# Fitting a nanobody to a glycerophosphodiester phosphodiesterase

This site on a glycerophosphodiester phosphodiesterase from Sphingomonadaceae poses a problem of mixed chemistry. Acidic and basic side chains lie among exposed backbone groups and nonpolar patches, so a binder must cover the greasy surface while leaving the polar groups satisfied.

Target sequence: MGPLGGGRSQRLIDIIGKSAYLQRAPFAIQSFEVANLRALRGRIGAYPNIQLAQLIGDPAQMPADVQAAGNKRFYRDMLTPAGLSEIASYADYLAPHVRMIIPVDEDQRLTKPTGLVDAAHAAGLLVSIWTFRPENQFLAADFRSDKGVSARNEEGSIAEMQRYLATGVDAIFTDDPALGRRAIS

Starting nanobody: QVQLQESGGGSVQAGGSLKLSCAASGRTFRFPTIGWFRQAPGQDREFVATIRFSGRAYYADSVKGRFTISRDNAKNTGYLQMNSLKPEDTAVYYCAASTSATAIDEDEFGYWGQGTQVTVSS

The predicted pose of the binder on its target:
Amino acid sequence: MGPLGGGRSQRLIDIIGKSAYLQRAPFAIQSFEVANLRALRGRIGAYPNIQLAQLIGDPAQMPADVQAAGNKRFYRDMLTPAGLSEIASYADYLAPHVRMIIPVDEDQRLTKPTGLVDAAHAAGLLVSIWTFRPENQFLAADFRSDKGVSARNEEGSIAEMQRYLATGVDAIFTDDPALGRRAIS
Amino acid sequence: QVQLQESGGGSVQAGGSLKLSCAASGRTFRFPTIGWFRQAPGQDREFVATIRFSGRAYYADSVKGRFTISRDNAKNTGYLQMNSLKPEDTAVYYCAASTSATAIDEDEFGYWGQGTQVTVSS
């Protein structure tokens, strides 16, 4: 069961209906599950300020709701042209992990982009990627300092974010918004 | 820099149709939202339609059922098909674009064309 099951979706809609701020301020609802986003699309039609994002987990795993329904549809199946077109029917953003855009090799160095950004755009999806963190253990080896796995490397983190931005992603999600702002400036 | 250019305006009899186009030029730049606004003489500019990157469209009540907004993401081009035109539709029509995925209000659009005149005679 995802965080936005049928009853939870109706409670969210009820809360939005009672708040002038939530009816006007732009915000996103994100989910790793599919069914709750589909239900939300039908229910949020009166609120054009709200966007939906399909989070994409491990390509070898299934969304939890798909698995619970007894279906065999993995995240990788959702990234085919047909899969992306289906996501576009209910979501505004595809939200994959960064390594689905630029994988790393066995030495943890960035390789060539996968083409997923172009495929998503062709299907009518914007792309938001997650999660940038400035500590060396989270950076691709190309961008690490020599100061230990837990040390922050702000310049390396900015450079890596810029490598991803060059692929044409539309947004980045980071645990350090100040660095994210520097990377996009 | 991105420049927007409208085309397809002109004069038409009431009940007629026109199709407006909005082409973007300059370096590659995706517009999450494309919109159309219009301004008649002596009136404030008003919202006509907006379309998200996914193709979801929103319309002003005054044009629902008569106008259809569309977009071609590969060409970075927006369109406004205007059917069953009325004299009240006479205005300068502006193409607009926004980096916001949910833009609808005029102030959320940072990119504007110069406008194209649409005149509907009775």

Every structure and binding outcome here comes from computation, with no experimental measurement behind it. Residues are numbered sequentially along each chain, without an antibody numbering scheme. Each round mutates the best design so far, initially the starting nanobody.

## The arginines of CDR1 and CDR2

Round 1 combines Arg30Lys and Arg56Ser. Binder Arg30 forms a salt bridge with target Asp170 and hydrogen bonds to target His121 and the Gly168 backbone. Binder Arg56 pairs with target Asp92, bonds to the target's Ser89 backbone and lies against its Arg41.

Predicted binding is reduced, and the variant cannot be placed reliably. Lysine keeps the charge, so either arginine's shape matters at 30 or serine is too short at 56, or perhaps both.

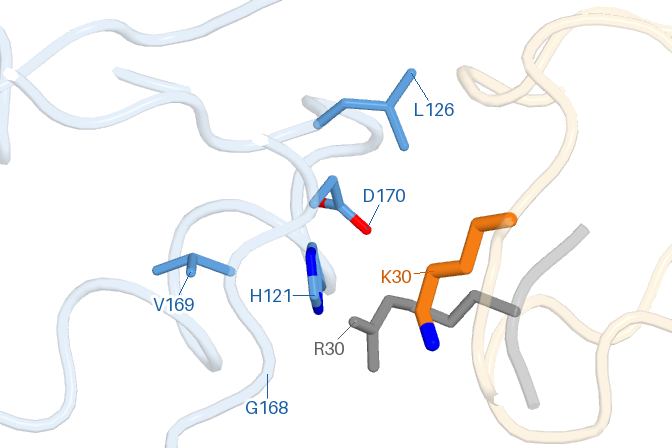
Arg30Lys near target His121, Gly168 and Asp170, with the old side chain gray, the new one orange and target residues blue. In every panel, a dashed line is a polar contact in that particular model; only those that persist from model to model count as bonds in the text.

Round 2 pairs Arg56Gln, at the salt bridge to target Asp92, with Tyr58Arg, where the ring rests on target Pro48. Computed binding goes down, leaving no trustworthy pose. Losing a charge pair or a ring against proline could each be responsible.

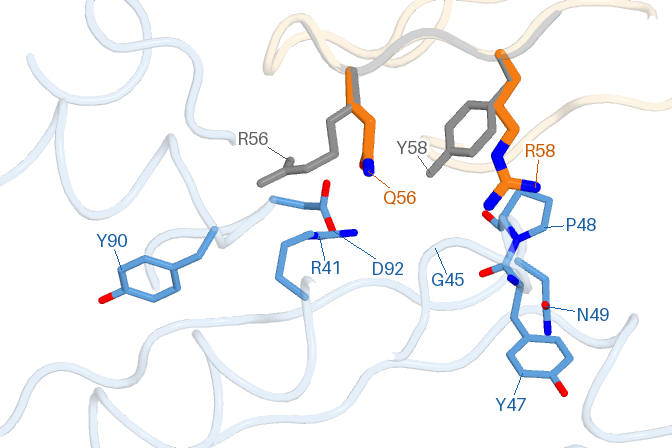
Arg56Gln and Tyr58Arg, overlaid on the earlier pose, near target Arg41, Pro48 and Asp92.

## Around the target's Pro48 loop

Round 3 makes Thr102Arg and Ile104Ser. The threonine touches target Asn49 and Gln51, and the isoleucine touches target Pro48. The pair is predicted to be harmful. The new contacts are uncertain, but arginine may crowd the loop while serine offers proline less nonpolar surface.

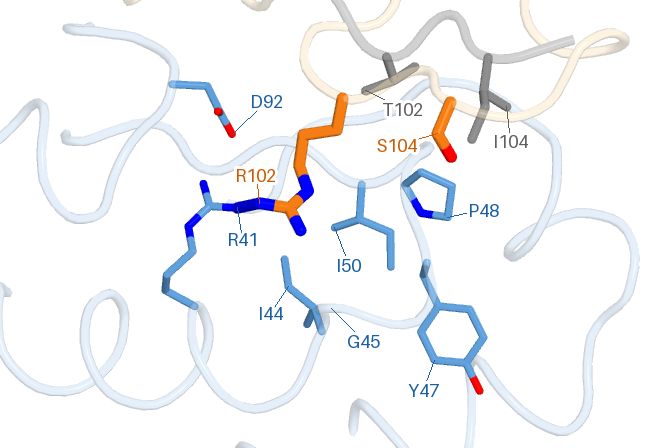
Thr102Arg and Ile104Ser near target Arg41, Pro48 and Ile50.

Round 4 tries Tyr58Trp alone, enlarging the ring on target Pro48. Predicted binding is essentially unchanged, so tyrosine stays. Tryptophan keeps the proline contact and adds a hydrogen bond to the backbone of target Gly45, which may only repay the cost of displacing water.

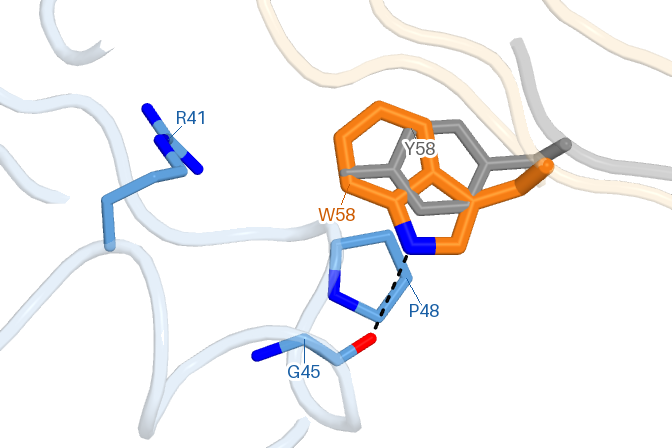
Tyr58Trp beside target Gly45 and Pro48.

Round 5 combines Arg52Phe and Arg56Gln. Both arginines pair with target Asp92, and binder Arg52 also hydrogen bonds to the backbone of target Pro48 and Ile50. The result is a far poorer predicted binder with no dependable pose. Removing both positive charges plausibly leaves the aspartate and nearby carbonyls short of partners.

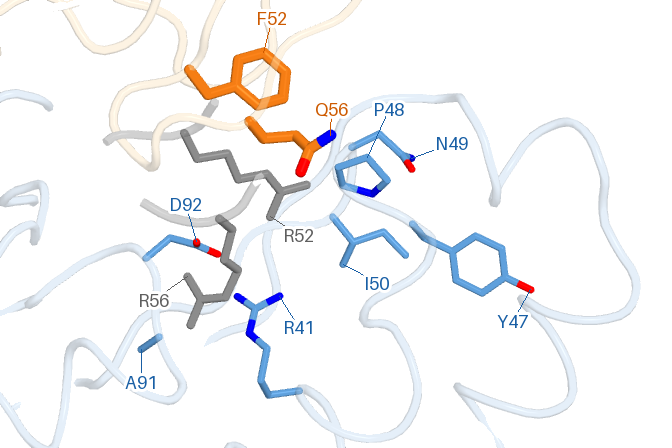
Arg52Phe and Arg56Gln near target Pro48, Ile50 and Asp92.

## CDR3 against target Gln51

Round 6 introduces Ala101Phe where a methyl group meets target Gln51 and Tyr93. Computed binding goes down. No reliable structure shows why, though the ring may be hard to accommodate among these binder neighbours.

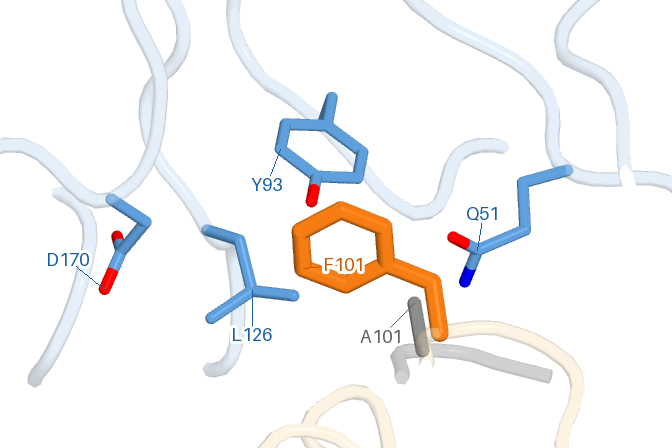
Ala101Phe near target Gln51, Tyr93 and Leu126.

Round 7 makes Thr102Ala, shortening the side chain against target Asn49 and Gln51. Predicted binding is greatly improved, and this becomes the best design so far.

Alanine keeps only the contact with target Asn49. Meanwhile, binder Ser100 gains a hydrogen bond to target Gln51, and the backbones of binder Ser54 and target Gly124 form another. Removing a branched side chain probably lets the nanobody settle more closely, with effects beyond the mutated loop.

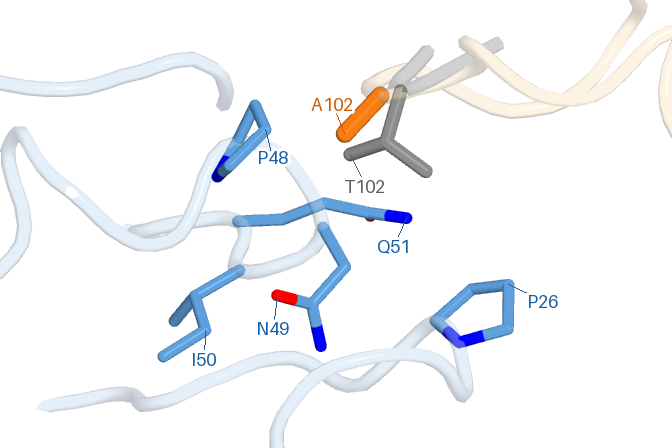
Thr102Ala beside target Asn49 and Gln51.

## The patch from target His121 to Leu126

Round 8 combines Pro32Ala, Phe53Val and Ser54Thr. The proline touches target Leu126, the phenylalanine spans target His121, Gly124, Leu125 and Leu126, and the serine makes the backbone bond to target Gly124. Computed binding falls sharply, and the pose is unresolved. Reduced nonpolar coverage is a likely cause, although the mutations cannot be judged separately.

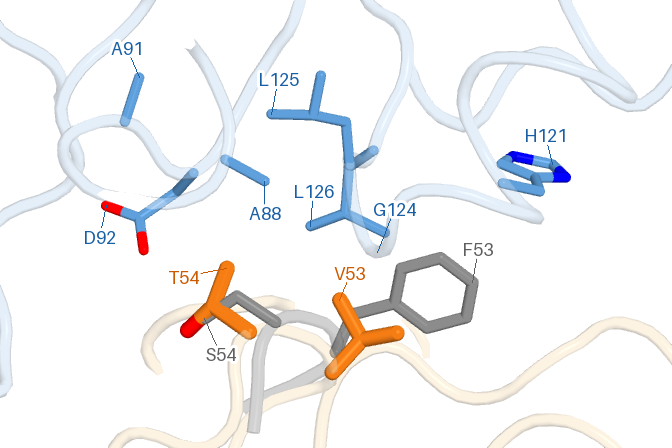
Phe53Val and Ser54Thr near target His121, Gly124 and Leu126.

Round 9 applies Arg30Val and Arg52Phe to the arginines paired with target Asp170 and Asp92, respectively. This is predicted to be very harmful, and no convincing placement emerges. Neither new side chain can donate a hydrogen bond, which probably suits these oxygen-rich spots poorly.

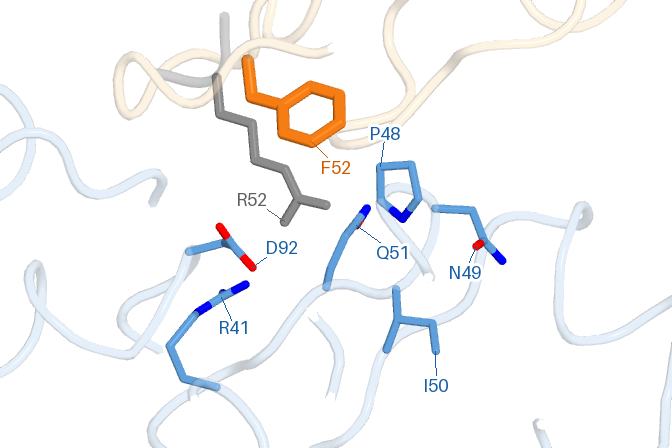
Arg52Phe near target Pro48, Ile50 and Asp92.

## CDR3 and the rim at target Arg24

Round 10 tests Asp105Gln, at a position with no persistent target contact. The mutation is predicted to be harmless but brings no gain, and is not kept. Glutamine only grazes target Arg24, consistent with a peripheral role.

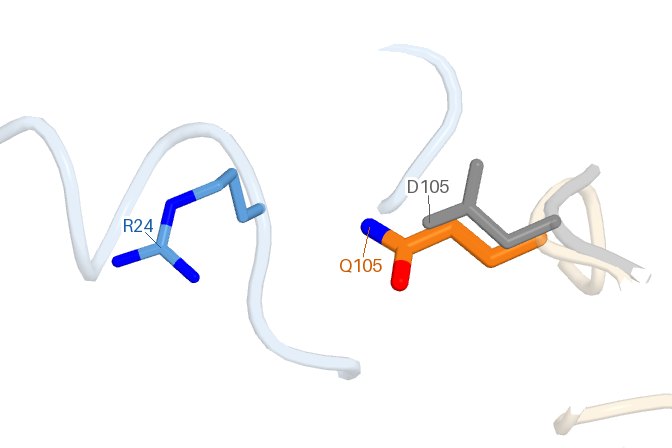
Asp105Gln near target Arg24.

Round 11 makes Thr33Val, Ala101Pro and Ala102Thr. Binder Thr33 has no lasting target contact, while the alanine at 101 touches target Gln51 and Tyr93, and the one at 102 touches target Asn49. Predicted binding is greatly reduced.

Valine stays out of contact, proline loses target Tyr93, and threonine meets target Pro26, Asn49 and Gln51. Binder Ser100 loses its hydrogen bond, and binder Pro32 leaves target Leu126. Restoring threonine probably undoes the gain of round 7, though the other mutations may contribute.

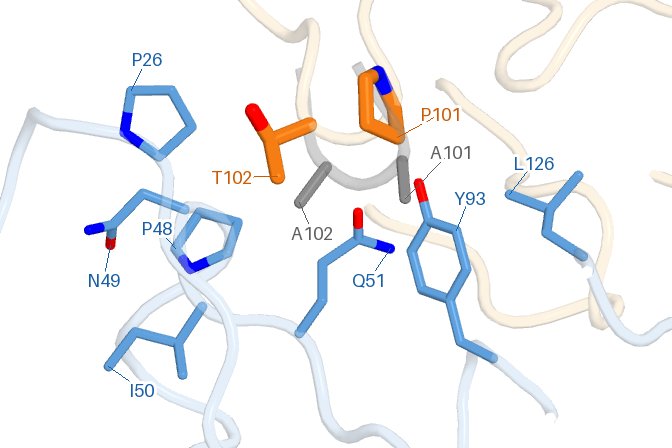
Ala102Thr and Ala101Pro near target Asn49, Gln51 and Tyr93.

## The target's Asp170 and Asp92

Round 12 combines Arg30Tyr, Ser54Gln and Arg56Ile. The old residues bond to the target's Asp170 region, Gly124 backbone and Ser89 backbone, respectively. The variant is a much poorer predicted binder.

Tyrosine retains only packing against target His121, and isoleucine against target Arg41. Glutamine finds hydrogen bonds to the backbone of target Ala88 and Ala91, but these apparently cannot replace the polar contacts lost.

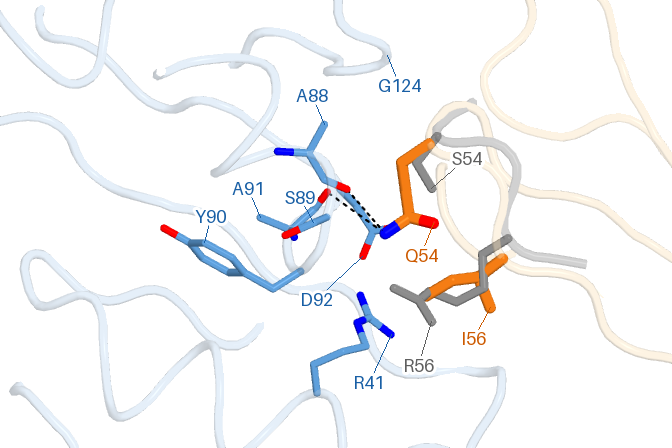
Ser54Gln and Arg56Ile near target Arg41, Ala88 and Ala91.

Round 13 makes Arg30Ala and Phe53Pro, replacing the partner of target Asp170 and the ring over target His121 and Leu126. Computed binding drops steeply. Alanine makes no stable contact, and proline covers only target Gly124 and Leu126. Target Asp92 also trades its salt bridge from binder Arg52 to binder Arg56, suggesting that the interface shifts as well as shrinks.

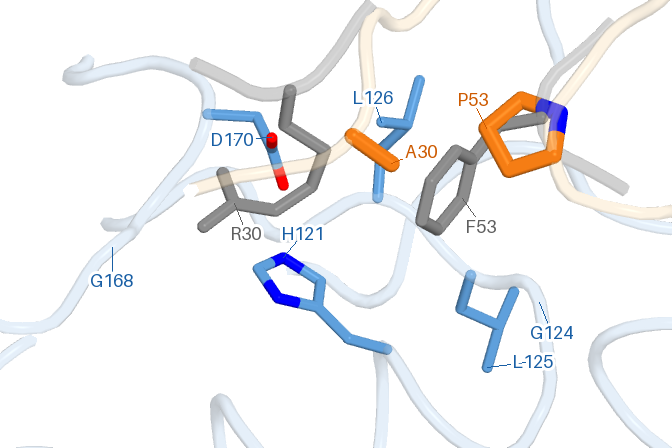
Phe53Pro and Arg30Ala near target His121, Leu126 and Asp170.

Round 14 pairs Arg52Lys with Ile104His. The arginine bonds to target Asp92 and the backbone of target Pro48 and Ile50, but sits near the like charge of target Arg41. The isoleucine rests on target Pro48. Together the mutations are predicted to be helpful, and both are carried forward.

Both new residues lie against target Pro48, and lysine keeps the bond to its backbone. Lysine gives up the salt bridge but escapes target Arg41, while binder Arg56 pairs with target Asp92. The backbone of binder Ala101 replaces binder Ser100 in bonding to target Gln51. Less repulsion may explain the gain, but histidine's share is unknown.

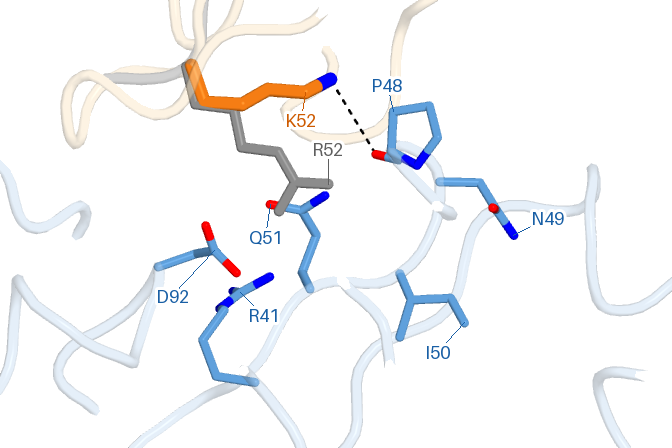
Arg52Lys near target Arg41, Pro48 and Asp92.

Round 15 combines Phe53Leu, Arg56Glu and Tyr58Met, changing the residues on the target's Leu126 patch, Asp92 and Pro48, respectively. Predicted binding is much reduced, with no credible pose. Glutamate could repel the aspartate, and flexible chains may cover the target less well than flat rings.

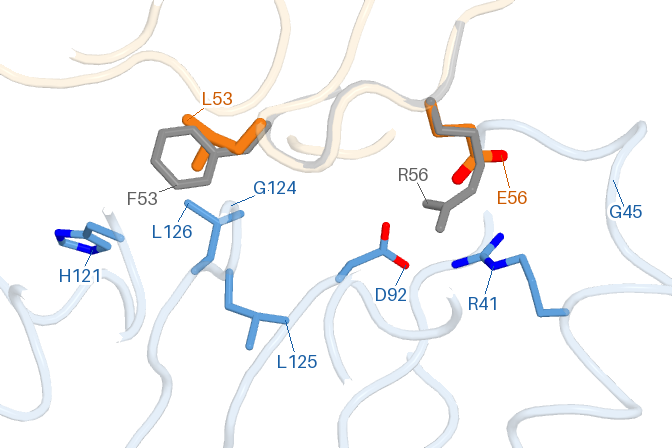
Phe53Leu and Arg56Glu, overlaid on the earlier pose, near target Asp92, His121 and Leu126.

## The strands carrying target Ile50 and Tyr93

Round 16 brings together Tyr58Trp, Ala101Phe and Asp105Gln. The tyrosine touches target Pro48, the alanine touches target Gln51 and Tyr93, and the aspartate now pairs with target Arg24. Computed binding goes up, and all three join the best design so far.

Phenylalanine spreads across target Ile50, Gln51, Asp92 and Tyr93. Tryptophan again bonds to target Gly45, glutamine rests against target Arg24, and binder Arg56 gains bonds to the backbone of target Ala88 and Ala91.

Tried singly in earlier designs, these mutations are predicted to be harmless or, for Ala101Phe, harmful. Perhaps the smaller neighbour at 102 now makes room for the ring, but no variant isolates that effect.

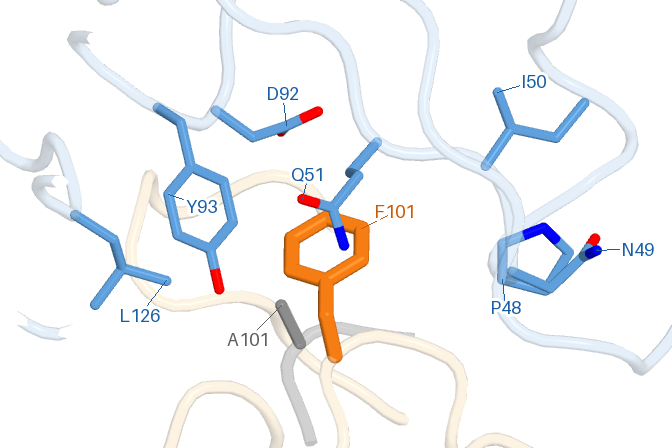
Ala101Phe near target Ile50, Gln51, Asp92 and Tyr93.

Round 17 makes Ser54Thr and Phe101Glu. The serine only brushes target Ala88, Asp92 and Gly124, while the ring spans the target's Ile50 and Tyr93 strands. The pair is predicted to be strongly harmful and is dropped. Threonine touches target Asp92, and glutamate loses target Ile50 while bringing negative charge near that same aspartate. Repulsion and lost packing are likely causes.

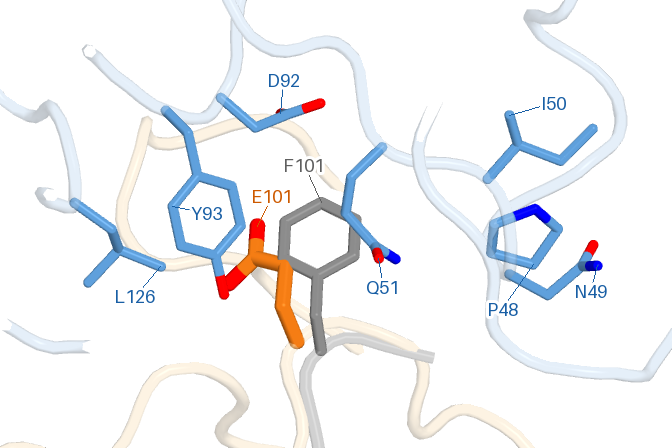
Phe101Glu near target Gln51, Asp92 and Tyr93.

## The whole interface

The best design overall comes from round 16 and is a far better predicted binder than the start, with a confidently modelled interface. It carries Arg52Lys, Tyr58Trp, Ala101Phe, Thr102Ala, Ile104His and Asp105Gln.

Final nanobody: QVQLQESGGGSVQAGGSLKLSCAASGRTFRFPTIGWFRQAPGQDREFVATIKFSGRAWYADSVKGRFTISRDNAKNTGYLQMNSLKPEDTAVYYCAASTSFAAHQEDEFGYWGQGTQVTVSS

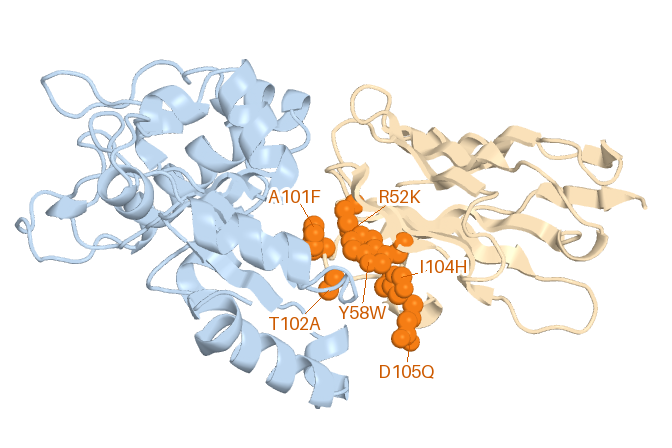
The final complex, with the target pale blue, the binder pale orange and side chains that differ from the start as orange spheres.

The predictions favor arginines at binder positions 30 and 56, reaching target Asp170, Asp92 and nearby backbone oxygens. They also favor a positive hydrogen bond donor such as lysine at 52, and phenylalanine at 53 over the target's Leu126 patch. These preferences all rest on combined mutations.

The clearest single preference is for small alanine at 102. Tyrosine or tryptophan at 58 and isoleucine or histidine at 104 suit target Pro48, while phenylalanine at 101 is favored only in the later combination. Position 105 is tolerant, and binder Asp107 and Glu108 pair with target Arg24 in the final model.

The predictions argue against bulk at 102, nonpolar replacements for the positive residues, shrinking the ring at 53, and negative charge near target Asp92.